Side-chain swaps in a nanobody against a bacterial GIY-YIG domain-containing protein

The target is a bacterial GIY-YIG domain-containing protein: MVSRASEASRGPPHIVYYVYILQCSDTSFYVGSTTNLEDRVLAHNAGRGSAYTSKRRPVRLMYMEHFETEAEAVKRERQLKRWSAEKKRSLISGDIQTLKRLSKRYRD

The starting nanobody, numbered sequentially along its chain: QVQLQESGGGLVQAGGSLRLSCAASGRISIARLIGWFRQAPGKEREFVAAVIWGSDVTYNADSVKGRFTISRDNAKNTVSLQMNSLKPEDTAVYYCAALERRGGSPEPYDYWGQGTQVTVSS

The predicted pose of the binder on its target:
Amino acid sequence: MVSRASEASRGPPHIVYYVYILQCSDTSFYVGSTTNLEDRVLAHNAGRGSAYTSKRRPVRLMYMEHFETEAEAVKRERQLKRWSAEKKRSLISGDIQTLKRLSKRYRD
Amino acid sequence: QVQLQESGGGLVQAGGSLRLSCAASGRISIARLIGWFRQAPGKEREFVAAVIWGSDVTYNADSVKGRFTISRDNAKNTVSLQMNSLKPEDTAVYYCAALERRGGSPEPYDYWGQGTQVTVSS
């Protein structure tokens, strides 16, 4: 008998799981996960996202990573929640520097 | 995978304006950043502007602040660069670029268009 639990734990095909970082109005960071970033950011700014962000609106999306499984996204979310604000800032700012570095591979 | 196609380049006199467009196709929901770089003859490719996909947060190089505005249209899967007060120094091939952050991977994926020429005459 094939277990349905193992199939359900991977999520349906074509669902993308996101882990994201918001910057709040007091400059603090909030880490969450979702399957729809735009709807989730709107919910946070409407005061329906969390108790933390509802008191610190408006919030802005600063960072996201995508995952194929919910389990991986949850693990990453817990990891990022433990990071200092400085580590979160470094993660957020690092991608512009990364893209600048990668652009140097296309020299003529 | 993400495919990028630029359009809107051309010849313009100094002080003029142009609007570049970047059409993104494929799995565009996976992009973290989409933006613009430019490369003038004999120079390295340099950053111009970027926007966080799914957000209104933008980044601009100091050399273009106040003159260039990046924007996105999720419904059309496009990113545009409005270039005002153009100078001869802005002459370059402009490339659309995207960066994808896959969780669990130590290195991001980068995607590039073929470029569109912008020429600003004095």

All structures and binding effects here are computed, so even the plausible ones remain unmeasured predictions.

1. The first step is G54->R/Y59->A/P108->R. Binder G54 in CDR2 grazes target E38 and L61, Y59 packs on target I96, and P108 in CDR3 rests on target T98. Computed binding goes down sharply. The new residues make only glancing contact, and binder R101 loses its backbone hydrogen bond to target H66. Reduced nonpolar packing probably contributes.

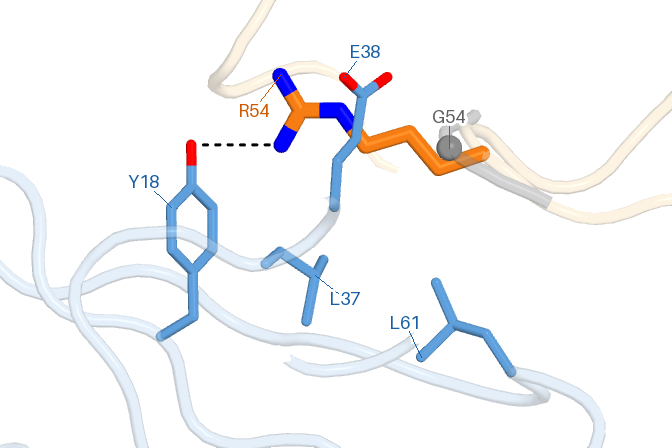
G54->R near target E38 and L61, with the old side chain gray, the new one orange and target residues blue. Here and below, any dashes link polar atoms that lie close in one sampled model; the description keeps to bonds found in a majority of the models.

2. S29->F/R32->V changes CDR1. Binder S29 hydrogen-bonds through its backbone to target Y18, while R32 bonds to the target backbone at M62 and I92, packs on Y63 and M64, and forms a salt bridge with D95. The variant scores below the current lead, still the starting design. F29 keeps the backbone bond and adds target V16, but V32 retains only M64. The lost polar contacts may go uncompensated here.

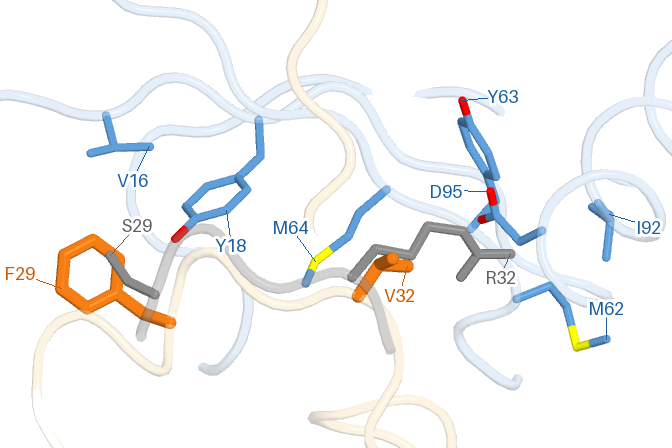
S29->F/R32->V with target V16, Y18, M64 and D95.

3. In A31->S/R101->K, binder A31 barely reaches target M64, and binder R101 packs on target E65 and pairs with D95. This design is less likely to bind, by the model. Lysine keeps the E65 packing and the backbone bond to H66 but loses D95, suggesting that arginine's longer, forked side chain matters beyond its charge.

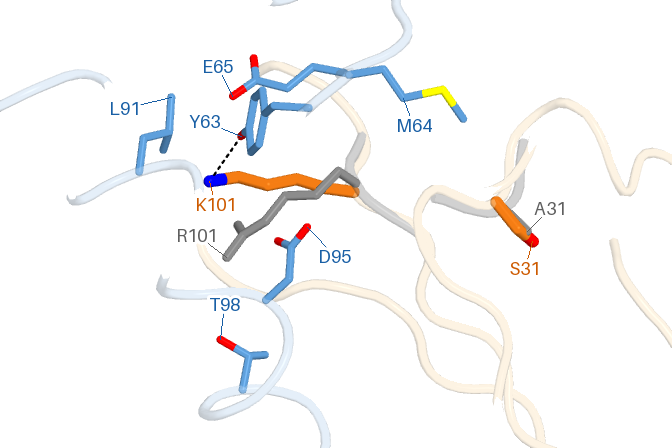
A31->S/R101->K with target M64, E65 and D95.

4. R32->I/Y59->K/G104->P replaces the binder arginine paired with target D95, the tyrosine on I96 and a CDR3 glycine skimming F67. The calculation strongly disfavors it. I32 touches only target M64, K59 still meets I96, and P104 reaches E72, while binder S29 loses its bond to Y18. Missing polar contacts and a stiffer loop could both contribute.

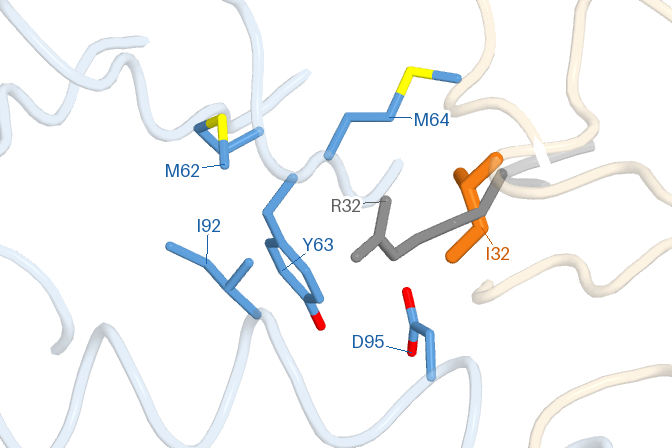
R32->I with target M62, M64, I92 and D95.

5. Next is I52->Y/G103->W. Binder I52 packs on target M62, and G103 bonds backbone to backbone with the target strand at H66. The result is expected to be a much weaker binder. No reliable pose emerges; either large ring might crowd a close fit.

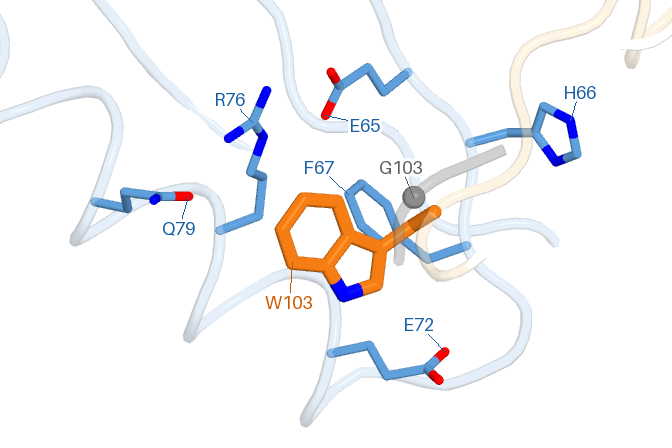
G103->W with target E65, H66 and F67.

6. A31->L/R32->V/P108->Y alters binder residues that graze target M64, pair with D95 and rest on T98, respectively. Computed binding goes up, and this becomes the current lead. L31 remains marginal and V32 packs on M64. Y108 packs on target D95 and T98 and hydrogen-bonds to D95, while binder R101 gains a bond to target Y63. Since R32->V also appears in step 2, its effect may depend on its companions, with tyrosine perhaps compensating at D95.

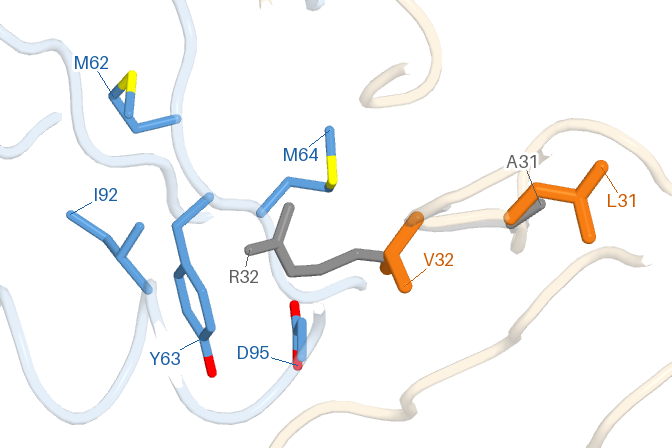
A31->L/R32->V with target Y63, M64 and D95.

7. S29->V/V57->I/R102->S changes binder residues that meet target Y18, the R60 and M62 pair, and H66. The variant scores far below the current lead. Its placement is too uncertain to reveal which swap is responsible.

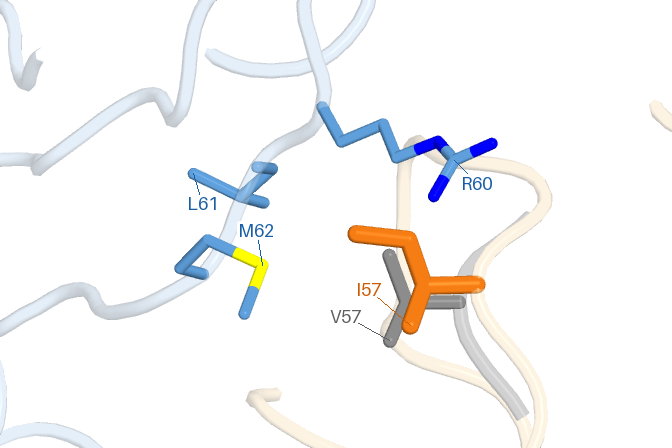
V57->I with target R60, L61 and M62.

8. V57->P/Y59->W acts on CDR2, where valine lies against target R60 and M62 and tyrosine against I96. By the model, binding becomes much less likely, and no convincing complex forms. Proline may distort the binder strand, or tryptophan may be too bulky.

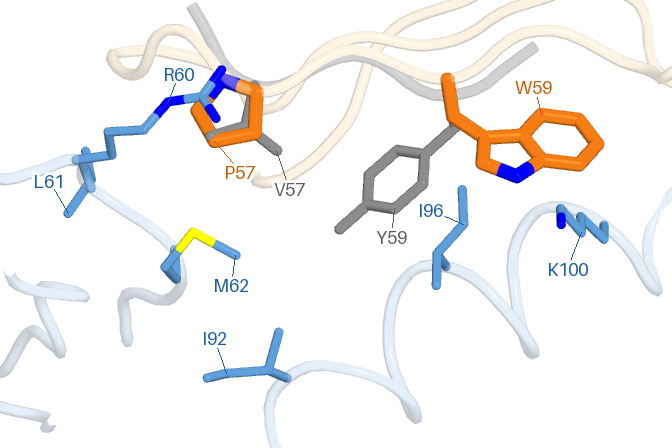
V57->P/Y59->W overlaid on the current lead's pose, with target R60, M62 and I96.

9. In I52->R/E100->D/Y108->P, binder I52 covers target M62, E100 brushes H66, and Y108 bonds to D95. Computed binding falls steeply, leaving no dependable pose. A charge beside methionine and removal of the tyrosine are both plausible causes.

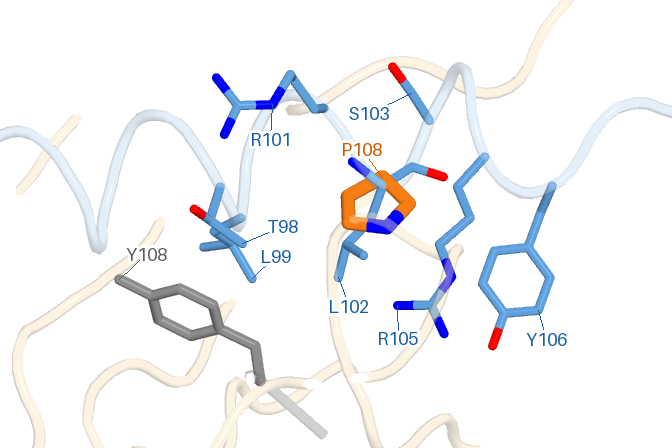
Y108->P overlaid on the current lead's pose, with target T98, L99 and L102.

10. S29->D stands alone, at the binder serine whose backbone bonds to target Y18. It is heavily disfavored by the calculation, which cannot settle on a pose. A negative charge may be poorly accommodated near target V16 and Y18.

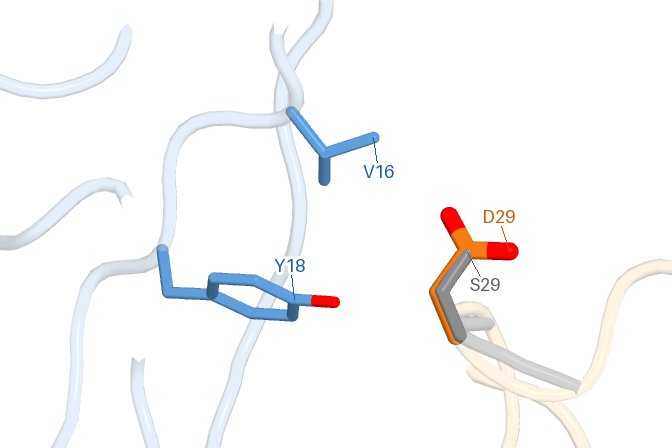
S29->D overlaid on the current lead's pose, with target V16 and Y18.

11. The swaps are L33->V/L99->Q/G104->Y. Binder L33 packs on target D95, I96 and L99, binder L99 on target T98 and L99, and G104 skims E65 and F67. A far weaker binder is expected, with no trustworthy placement. Shortening one leucine and making the other polar probably erodes hydrophobic packing, though the added tyrosine may also interfere.

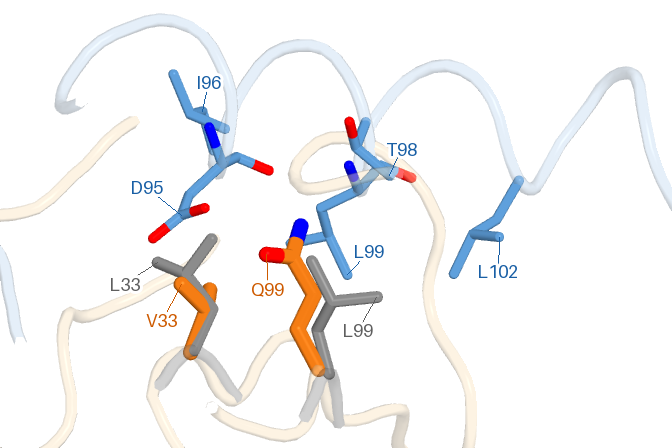
L33->V/L99->Q overlaid on the current lead's pose, with target I96, T98 and L99.

12. G104->S changes only the binder glycine near target E65 and F67. It scores above the current lead and is carried forward. Serine packs on target R76, while binder V32 gains contact with D95 and F47 with I96. A small side chain may steady the loop without crowding it.

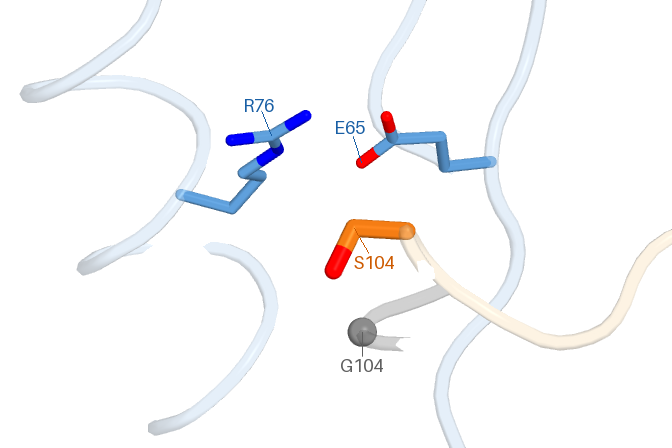
G104->S with target E65 and R76.

13. E100->S/Y109->T replaces CDR3 residues that have no persistent contact with the target. The calculation favors the pair, and both join the current lead. Neither new residue makes steady contact either, so the interface does not explain the gain.

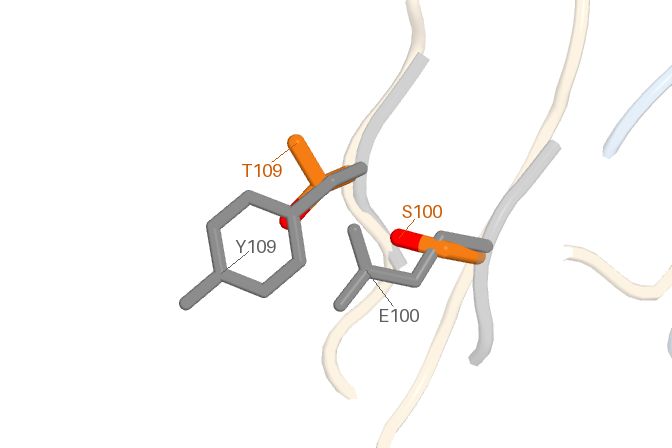
E100->S/Y109->T, with no target residue close enough to draw.

14. D110->P swaps a binder aspartate that packs on target L102. Computed binding is essentially unchanged, and the current lead keeps aspartate. Proline makes the same contact, suggesting that the charge is dispensable.

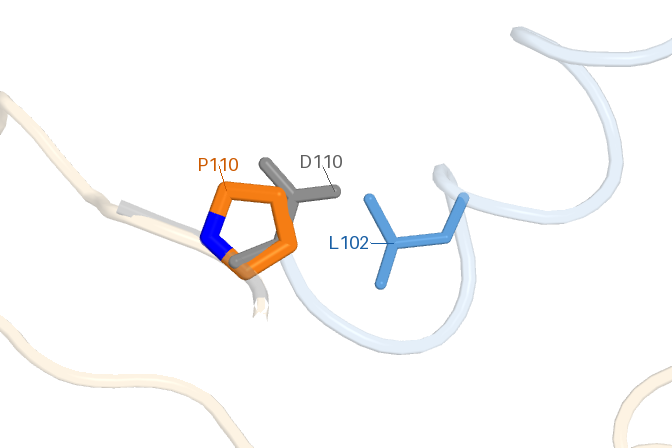
D110->P with target L102.

15. S55->R replaces a CDR2 serine that packs on target L61 and hydrogen-bonds to its backbone. The variant is much less likely to bind, by the model. Arginine lies on M62 instead, and binder D56 and R72 lose their salt bridges to target R60 and E38. New bridges elsewhere apparently cannot offset disturbing this snug site.

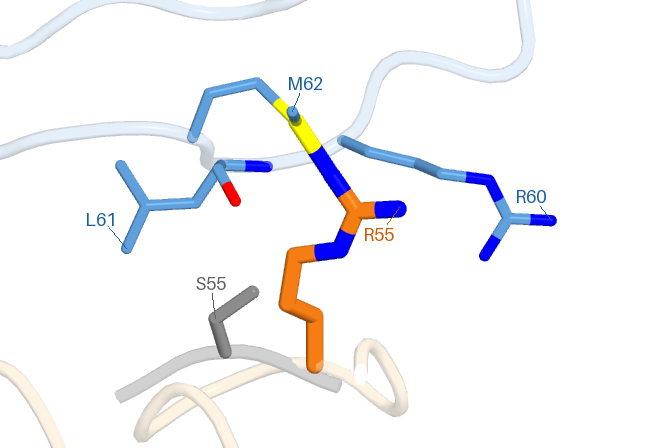
S55->R with target R60, L61 and M62.

16. S55->N/S104->G/Y108->F involves the binder serine on target L61, the serine now just grazing E65 and R76, and the tyrosine bonded to D95. Computed binding drops a long way. N55 keeps the L61 bond but not the packing, and binder D56 again loses target R60. F108 packs as before but lacks the hydroxyl for D95. These losses may add to the cost of reversing step 12.

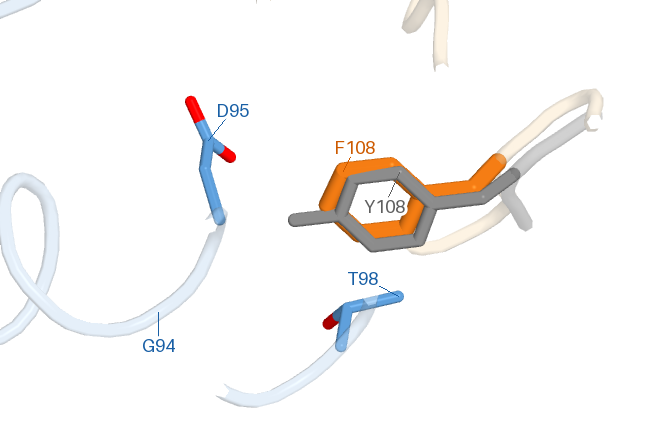
Y108->F with target G94, D95 and T98.

17. Y108->W/D110->E changes the binder residues on target D95 and T98 and on L102. The design is expected to be a weaker binder. E110 keeps L102 and adds a salt bridge to target R105, while W108 packs without bonding to D95. That missing bond may matter, as may binder L33 and F47 losing target I96.

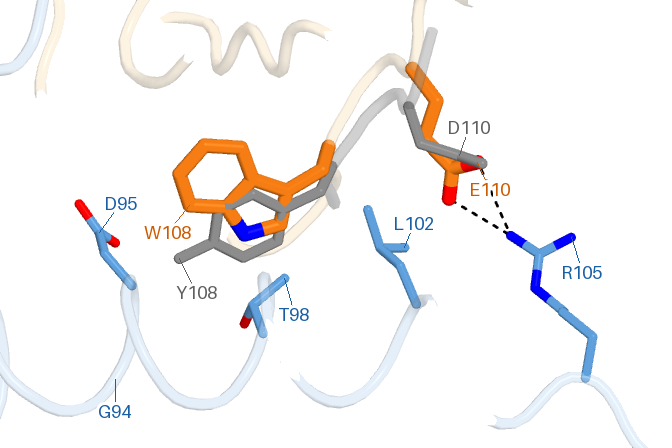
Y108->W/D110->E with target D95, T98, L102 and R105.

18. Y108->Q isolates the binder tyrosine that covers target D95 and T98. It scores below the current lead. Glutamine hydrogen-bonds to T98 but gives up the packing and the D95 bond. Together with the phenylalanine and tryptophan variants, this suggests that the site prefers both a ring and a hydroxyl.

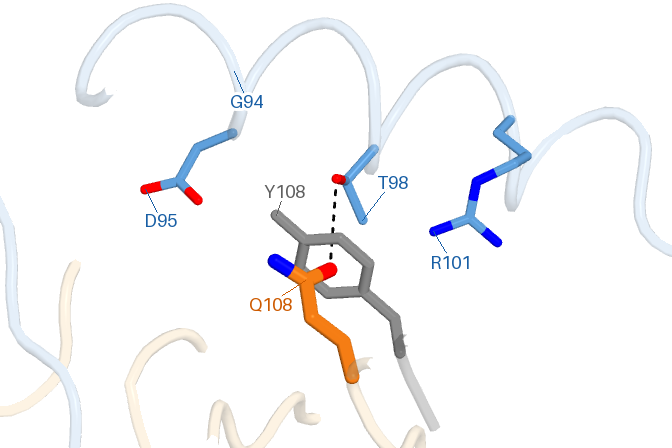
Y108->Q with target D95 and T98.

19. In L31->A/I52->N/G54->L, binder L31 skims target M64 and H66, I52 packs on M62, and G54 grazes E38 and L61. The calculation strongly disfavors the combination. L54 gains packing on target L37 and L61, but N52 scarcely reaches M62, binder V57 loses it, and D56 loses R60. Uncovering the methionine is a likely cost.

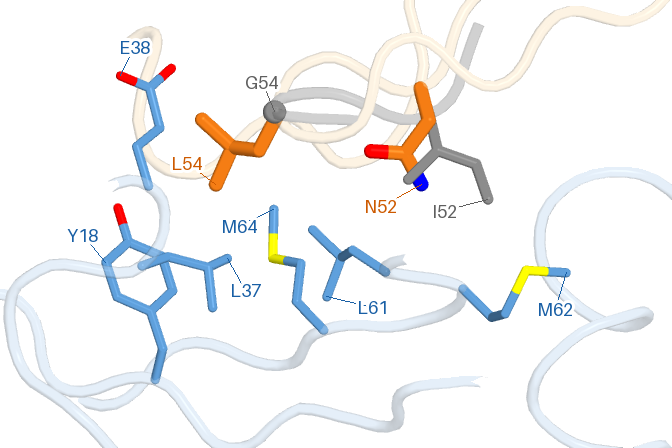
I52->N/G54->L with target L37, L61 and M62.

The best design is the lead from step 13, carrying A31->L/R32->V/E100->S/G104->S/P108->Y/Y109->T, and it is expected to be a much stronger binder than the start: QVQLQESGGGLVQAGGSLRLSCAASGRISILVLIGWFRQAPGKEREFVAAVIWGSDVTYNADSVKGRFTISRDNAKNTVSLQMNSLKPEDTAVYYCAALSRRGSSPEYTDYWGQGTQVTVSS

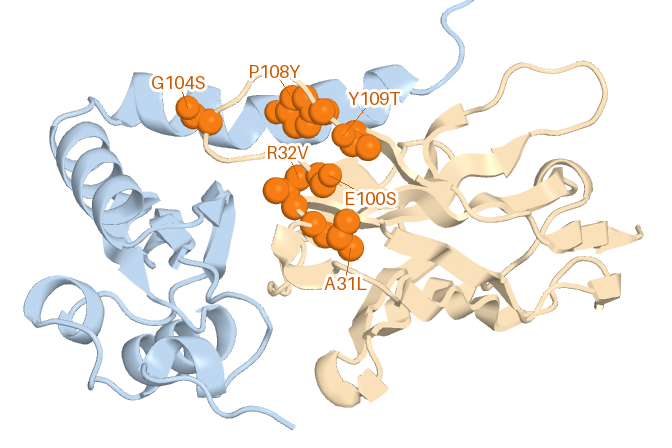
The final complex, with the target pale blue, the binder pale orange and side chains changed from the start as orange spheres.

The predictions favor hydrophobic cover for the target's helical surface from I96 to L102, supplied by binder L33, Y59 and L99 and framework F37, F47 and W112. Target D95 is best served by tyrosine at binder 108, with arginine at 101 supplying a salt bridge.

Along the target strands, the model prefers compact residues: binder S55 bonded to L61, D56 paired with R60, and nonpolar I52 and V57 over M62. Binder S29 and G103 provide backbone bonds at Y18 and H66, and serine is favored over glycine at 104. Position 110 tolerates proline.

The clearest swaps to avoid are aspartate at binder 29, arginine at 55 and glutamine at 108. Replacing I52, enlarging G54 or G103, and trimming the interface leucines are also disfavored, though only as parts of combined swaps.